# Side-chain replacements in a minibinder against a lytic transglycosylase domain protein

The starting design is a 69-residue helical minibinder modelled against a lytic transglycosylase domain-containing protein from Enterobacterales.

Starting binder: MSREQIKQALASAEEIIRTMPLNEAQIAQLEEKLSELEADLADDPDSPEARAIRRAKRRLERIRRELRQ

Target: MGAWLRIHDVRHILILLTLLCGLPFSAQAHCFDYAAQRFGVDADILRAIARVESNFNHKAMNINNNKSYDIGMMQINSIHKSALEKAGVKMEDLMEPCTNVIVGAWILKGSIDRAGGDTWKGVGYYHSATPKFYEKYIGKVKKALASHQKSPVKGH

Computed backbone of the complex, before any changes:
């Protein structure tokens, strides 16, 4: 369940990418590829998750009916706040698109690792540990992935 | 919503308002959420939670005005 990424790995990657966050919109598309490469996850799956979670809205917010909330393009949950703060990332930094995608890739990698390397079960775990909910989520992400590969979103 | 769920959602909204740079769309979204919570407290308008919701709405109004300057 926890984050298995070592703290110094997150700091080095996130520090580098905060220097890139002021780049043009085309550079935001490169953040998905960079994040995927750094964490060994599929870039098109990251894009599909961003589509499902926020439709690429880096300012998206969601307040949950527990003591948590979700921020940004990948809808990063505030349960990660303590781990991110130890790595030098505040929750308000997650409004920045590149930072959000990098953190999302880190979470996805951890979810895939918890699933024993099963990529799609890991995608489900990104959303929920409960089988009914993660199976529905996998379906949504697969649908978004199929749509992306036929008609890629301009400028992403 | 239970009273505990209202308290938890309010705490999250208060943290967002305190810590994040908000644009007008985000302010409107938070106002809508706070109004939903307030409606769930209609039978107890003088509760601490109802008062906290009204304070949070006034804070958002001030933030909106500052953005428009």
């Amino acid at each position: 369940m926890g984050a298995w990424l070592r703290i110094h790995d997150v700091r080095h990657i996130l520090i580098l990418l905060t220097l890139l966050c002021g780049l043009p919109f085309s550079a935001q598309a490169h953040c998905f590829d960079y994040a995927a490469q750094r964490f060994g996850v599929d870039a098109d799956i990251l894009r599909a998750i961003a589509r499902v979670e926020s439709n690429f809205n880096h300012k998206a917010m969601n307040i949950n009916n527990n003591k948590s909330y979700d921020i940004g393009m990948m809808q990063i949950n505030s349960i990660h706040k303590s781990a991110l703060e130890k790595a030098g990332v505040k929750m308000e930094d997650l409004m920045e698109p590149c930072t959000n995608v990098i953190v999302g890739a880190w979470i996805l990698k951890g979810s895939i690792d918890r699933a024993g390397g099963d990529t799609w079960k890991g995608v489900g775990y990104y959303h929920s540990a409960t089988p009914k909910f993660y199976e529905k989520y996998i379906g949504k992400v697969k649908k978004a992935l199929a749509s992306h590969q036929k008609s890629p979103v301009k400028g992403h | 919503m239970s009273r505990e769920q209202i308290k938890q959602a309010l705490a999250s909204a208060e943290e967002i308002i305190r810590t994040m740079p908000l644009n007008e769309a985000q302010i409107a979204q938070l106002e809508e959420k706070l109004s939903e919570l307030e409606a769930d407290l209609a039978d107890d308008p003088d509760s601490p939670e109802a008062r906290a919701i009204r304070r949070a709405k006034r804070r958002l109004e001030r933030i909106r005005r500052e953005l428009r300057q």

In binder helix 1, Gln8 lies against target loop residues Asn66 and Lys67, and Ser12 hydrogen-bonds to the target's Ser68 backbone. Binder Glu15 hydrogen-bonds to target Tyr69 and forms a salt bridge with target Lys81, while binder Ile16 covers target Ile63 and Tyr69. Met20, in the binder loop that follows, rests on a largely hydrophobic patch. Helix 2 runs past target Lys59, Met61 and Ile63.

All structures and binding effects described here are computed, not measured. Every replacement is in the binder, and each mutant is built from and compared with the template, the best design so far.

## 1. Ser12→Leu and Asn23→Ser

If these replacements were made, binding would probably be severely compromised. In the template, Ser12 bonds to the target's Ser68 backbone and Asn23 only grazes target Lys59. The mutant has no reliable modelled position. Leucine may crowd the target loop, although the two effects are not separated. The template stays.

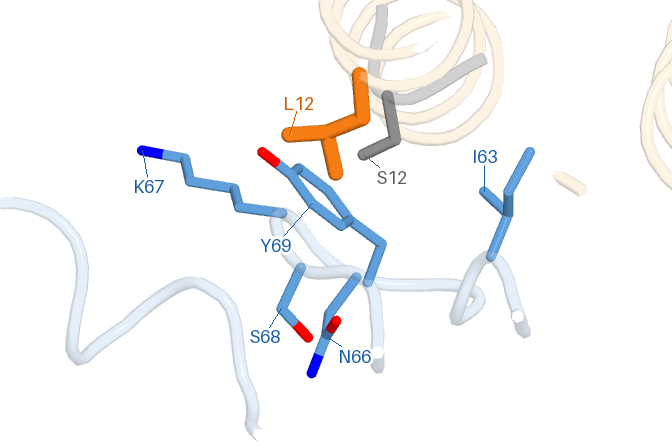
Ser12→Leu near target Lys67, Ser68 and Tyr69, with the old side chain gray, the new one orange and target residues blue. In every panel, a dashed line is a polar contact in that particular model; a bond that most other predictions lack is treated as absent in the text.

## 2. Met20→Phe

With Met20→Phe, the predicted affinity rises. Phenylalanine keeps methionine's contacts with target Tyr69, Ile71, Met91 and Glu92 and also reaches target Met95. Binder Thr19 now meets target Glu92 too. The rigid aromatic ring probably fills this patch more completely. This mutant becomes the template.

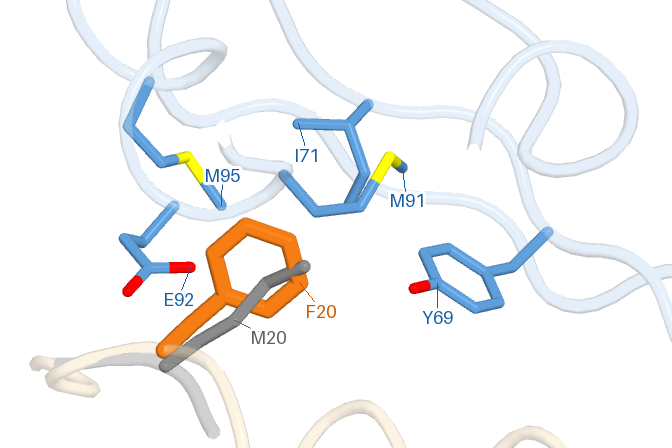
Met20→Phe among target Tyr69, Ile71, Met91, Glu92 and Met95.

## 3. Phe20→Ala and Asn23→Ser

This mutant is predicted to bind far less tightly than the template, and it cannot be placed with confidence. Alanine removes the ring from the hydrophobic patch, which seems a likelier cause than the change at peripheral Asn23. Neither replacement is kept.

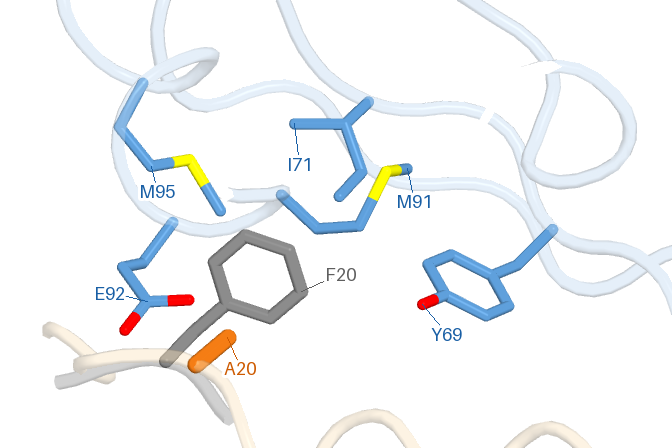
Phe20→Ala beside target Tyr69, Ile71 and Met95.

## 4. Gln8→Asn and Ser12→Ala

Assuming the binder acquires both replacements, the complex is expected to be more stable. The shorter Asn8 still lies against target Asn66 and Lys67 and adds a hydrogen bond to the target's Asn65 backbone. Ala12 trades serine's hydrogen bond for packing against target Lys67. Binder Gln5 gains contact with target Asn65, while binder Ala11 and Gln29 lose their packing against target Lys67 and Met61, respectively.

Smaller side chains may fit this loop better, but neither can be credited alone. Both join Phe20 in the template.

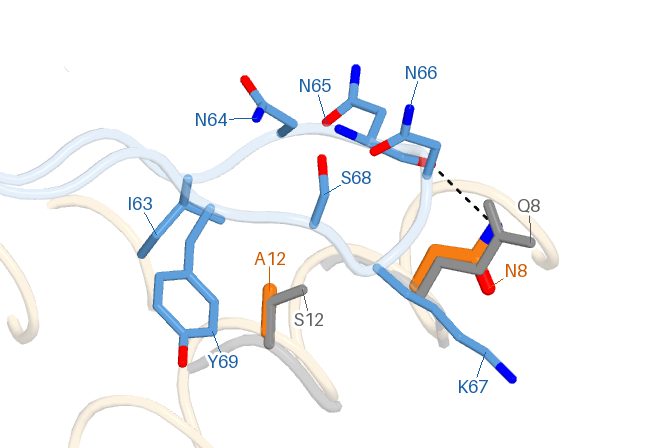
Gln8→Asn and Ser12→Ala along target residues Ile63 to Tyr69.

## 5. Phe20→Ala

Phe20→Ala alone is classified by prediction as strongly affinity-reducing. No dependable binding mode emerges. A methyl group presumably cannot span the target surface that the ring covers around Tyr69, Ile71 and Met95. This loss is enough to account for mutant 3, and Phe20 stays.

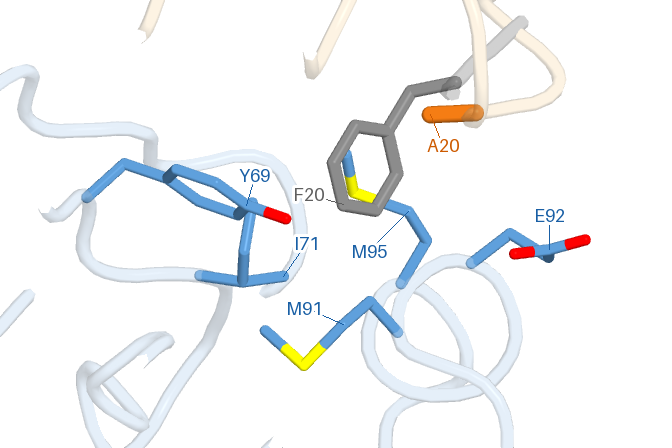
Phe20→Ala facing target Tyr69, Ile71, Met91 and Met95.

## 6. Ala12→His

For the Ala12→His mutant, computed affinity relative to the template falls sharply. Alanine sits against target Lys67, whereas the histidine mutant has no clear placement. There is probably too little room for an imidazole ring between helix and loop. Ala12 is retained.

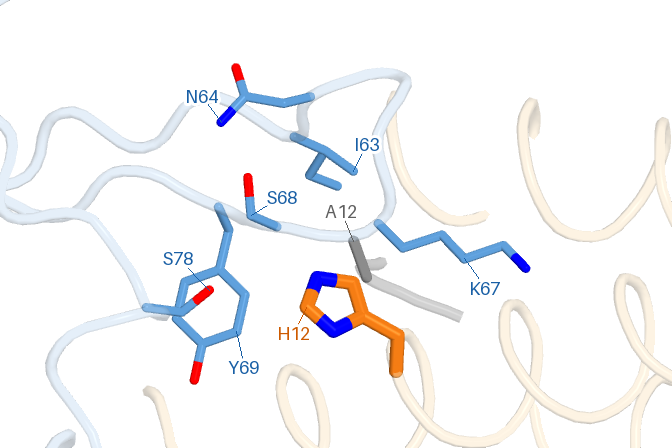
Ala12→His near target Ile63, Lys67, Ser68 and Tyr69.

## 7. Met1→Phe and Ala13→Lys

If this pair were introduced, binding would probably be much weaker. Met1 and Ala13 only brush target Asn65 and Ile63, respectively. Phe1 and Lys13 pack against those residues, and the lysine hydrogen-bonds to the target backbone at Asn64 and Asn66. Target Met61 loses binder Leu30 and meets binder Ile16 and Phe20 instead. These contacts do not explain so large a drop. The template is unchanged.

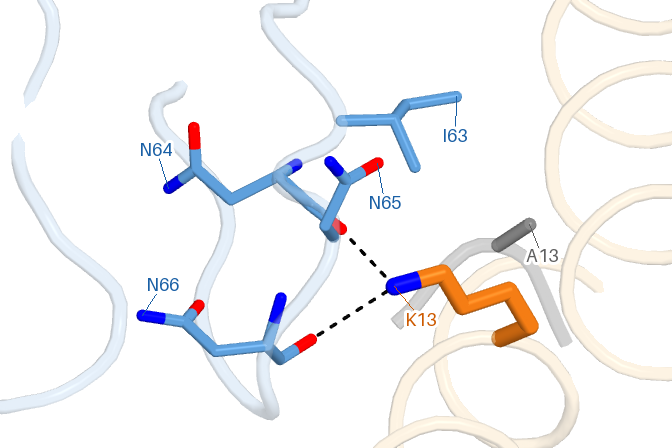
Ala13→Lys beside target Ile63, Asn64, Asn65 and Asn66.

## 8. Ala9→Gly and Leu22→Phe

With these replacements, modelled affinity falls steeply. In the template, Ala9 skims target Ile63, Asn64 and Asn65, and Leu22 just reaches target Met61. The mutant's position is uncertain. Glycine may loosen helix 1, or phenylalanine may disturb the turn between the helices. Both are dropped.

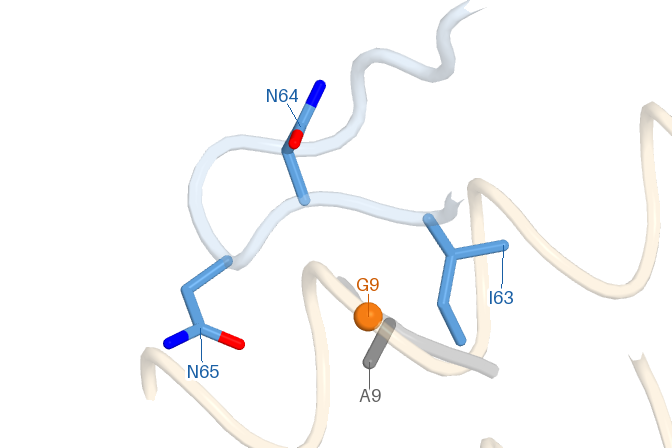
Ala9→Gly near target Ile63, Asn64 and Asn65.

## 9. Ala12→Val and Phe20→Glu

This mutant is expected to bind far less tightly than the template, and it yields no trustworthy complex. Glutamate would put a negative charge on the ring's hydrophobic patch, next to acidic target Glu92. Branched valine may also crowd the spot where alanine meets target Lys67. Neither is carried forward.

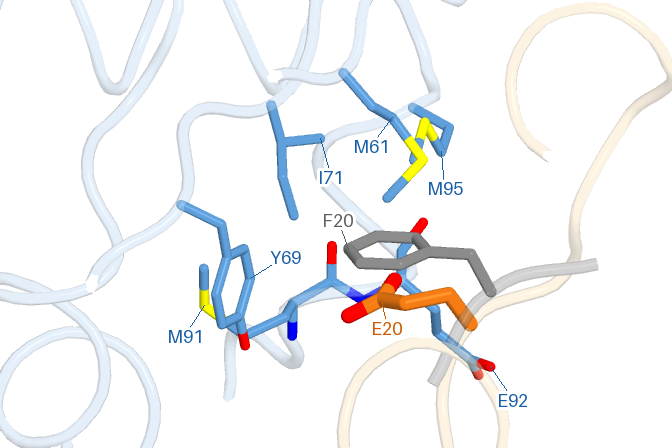
Phe20→Glu among target Tyr69, Ile71, Met91, Glu92 and Met95.

## 10. Asn8→Asp

Assuming the binder acquires Asn8→Asp, the complex is predicted to be less stable. Aspartate still touches target Asn66 and Lys67, and binder Gln29 regains packing against target Met61, but the bond to the target's Asn65 backbone disappears. Aspartate has asparagine's shape without its hydrogen-bond donor, which plausibly explains the loss. Asn8 stays.

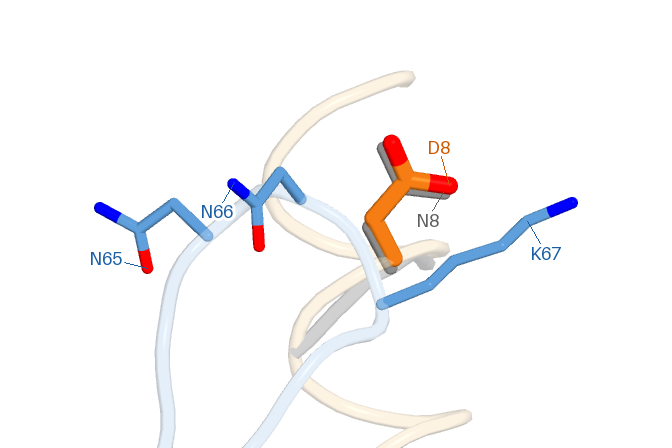
Asn8→Asp beside target Asn65, Asn66 and Lys67.

## 11. Asn8→Ala and Phe20→Pro

The predicted classification of this mutant is strongly affinity-reducing. Its placement is unresolved. Alanine lacks the amide that bonds to target Asn65, while proline removes the ring from the hydrophobic patch and constrains the binder loop. Either could contribute, and the template stands.

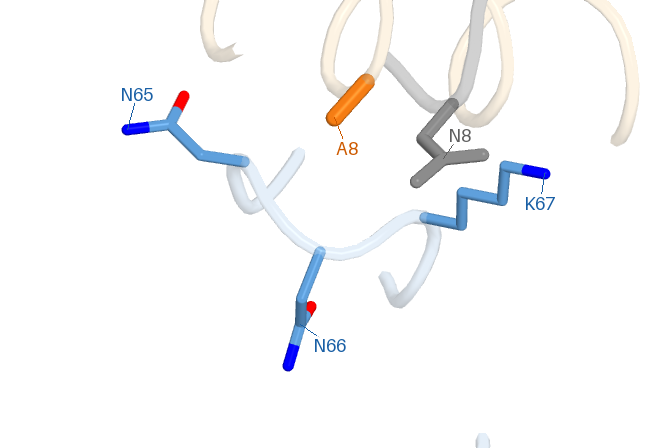
Asn8→Ala near target Asn65, Asn66 and Lys67.

## 12. Gln5→Tyr

For the Gln5→Tyr mutant, predicted affinity falls relative to the template. Both side chains rest against target Asn65, so the contacts offer no explanation. Gln5 is kept.

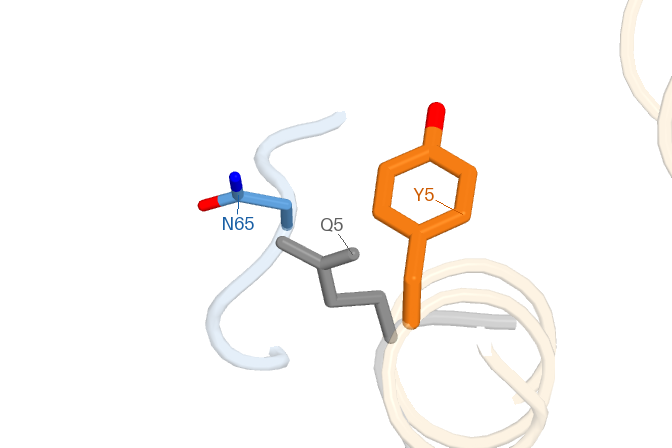
Gln5→Tyr next to target Asn65.

## 13. Ala12→Val and Lys33→Thr

If both replacements were made, binding would probably suffer greatly. In the template, Ala12 meets target Lys67 and Lys33 lies against target Ile63. No convincing arrangement is found for the mutant. Valine may be too wide and threonine too short, and both β-branched residues suit helices less well than those they replace. Neither is adopted.

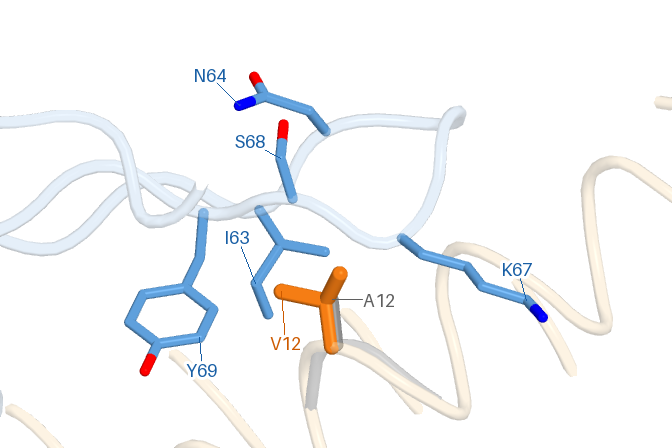
Ala12→Val, laid onto the earlier design's pose, near target Ile63, Lys67, Ser68 and Tyr69.

## 14. Asn8→Arg

With Asn8→Arg, computed affinity falls. Arginine stretches along target Asn65, Asn66 and Lys67 without making asparagine's backbone hydrogen bond. Binder Gln5 loses target Asn65, although binder Ala11 and Gln29 regain packing against target Lys67 and Met61. As with aspartate, packing apparently fails to make up for the missing bond. Asn8 remains.

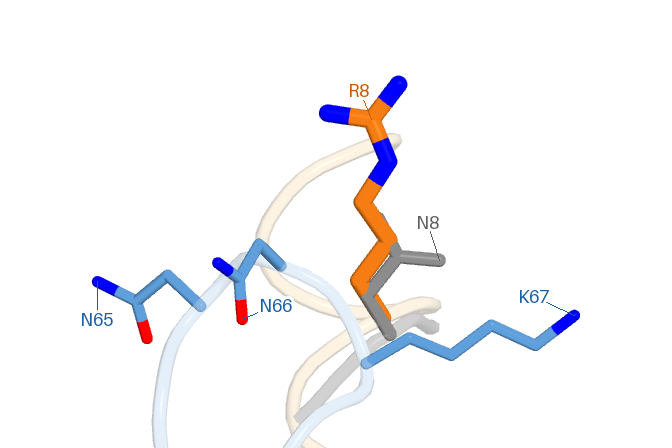
Asn8→Arg alongside target Asn65, Asn66 and Lys67.

## 15. Phe20→Ala and Gln26→Glu

This mutant is modelled as binding far less tightly than the template, with no reliable orientation. Gln26 hydrogen-bonds to the target's Lys59 backbone and touches target Met61, and glutamate lacks its amide donor. Since removing the Phe20 ring is already very costly, the effect of Glu26 is unknown. The template is retained.

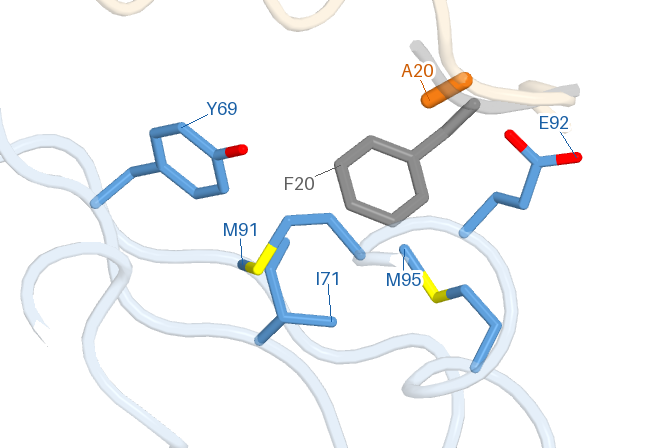
Phe20→Ala, laid onto the earlier design's pose, by target Tyr69, Ile71 and Met95.

## 16. Asn8→Leu and Gln29→Arg

Assuming the binder acquires this pair, the complex is expected to be much less stable. Leu8 stays against target Asn66 and Lys67 but cannot bond to target Asn65. Arg29 loses glutamine's bond to the target's Met61 backbone and only grazes target Asn57 and Met61. Losing hydrogen bonds from both helices may outweigh the packing gained by binder Met1, Ala11 and Ile16. Neither replacement is kept.

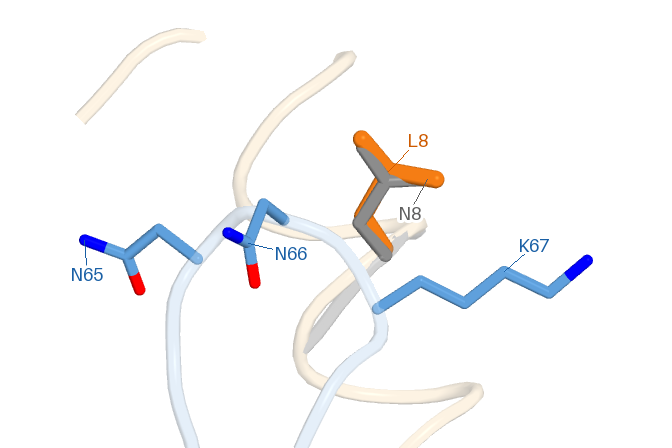
Asn8→Leu beside target Asn65, Asn66 and Lys67.

## 17. Pro21→Glu

Pro21→Glu is classified by prediction as affinity-enhancing. Neither residue makes steady contact with the target, so contacts do not explain the gain. Removing proline might let the binder loop position neighbouring Phe20 more comfortably. This mutant becomes the template.

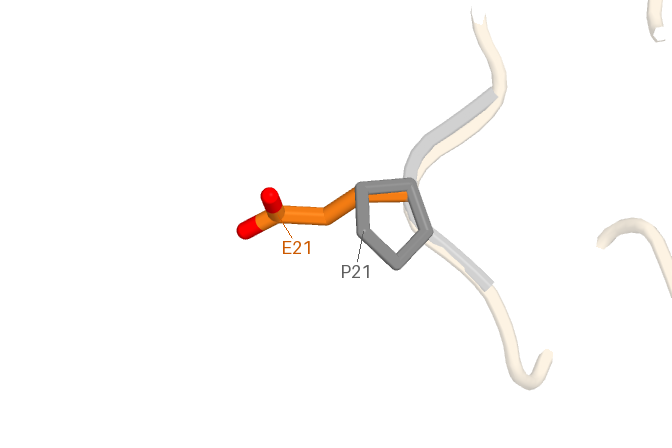
Pro21→Glu, with no target residue close enough to be drawn.

## The resulting design

The best design overall carries Gln8→Asn, Ser12→Ala, Met20→Phe and Pro21→Glu. It is predicted to bind far better than the starting design, with a confidently modelled interface.

Final binder: MSREQIKNALAAAEEIIRTFELNEAQIAQLEEKLSELEADLADDPDSPEARAIRRAKRRLERIRRELRQ

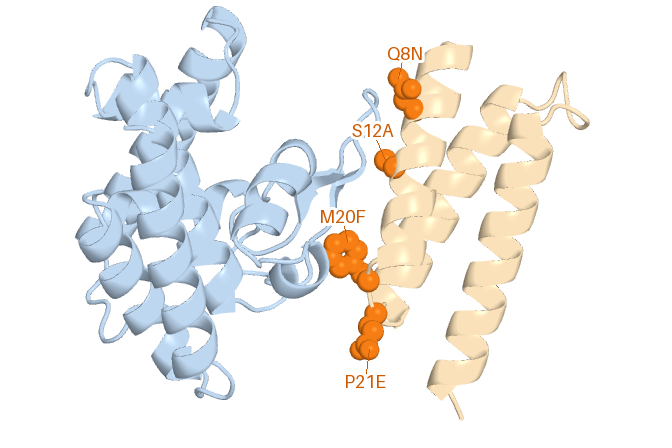
The whole final complex, with the target pale blue, the binder pale orange and side chains that differ from the start as orange spheres.

## What this target wants from a binder

The predictions favor a large hydrophobic side chain at binder position 20, where phenylalanine covers target Tyr69, Ile71, Met91, Glu92 and Met95 and does better than methionine. Beside it, they prefer glutamate to proline at 21. Against the target loop, they favor asparagine at 8, bonding to the Asn65 backbone, together with a small alanine at 12.

The favored design also keeps binder Glu15 paired with target Lys81, binder Ile16, Leu30 and Lys33 over the target surface formed by Met61, Ile63 and Tyr69, and binder Gln26 and Gln29 bonded to the target backbone. None of these binder positions is tested alone.

The predictions argue against stripping the ring from position 20, adding bulk at 12, giving up the hydrogen bond at 8 or placing tyrosine at 5. Extra contacts alone are a poor guide, since several mutants gain them while losing predicted affinity.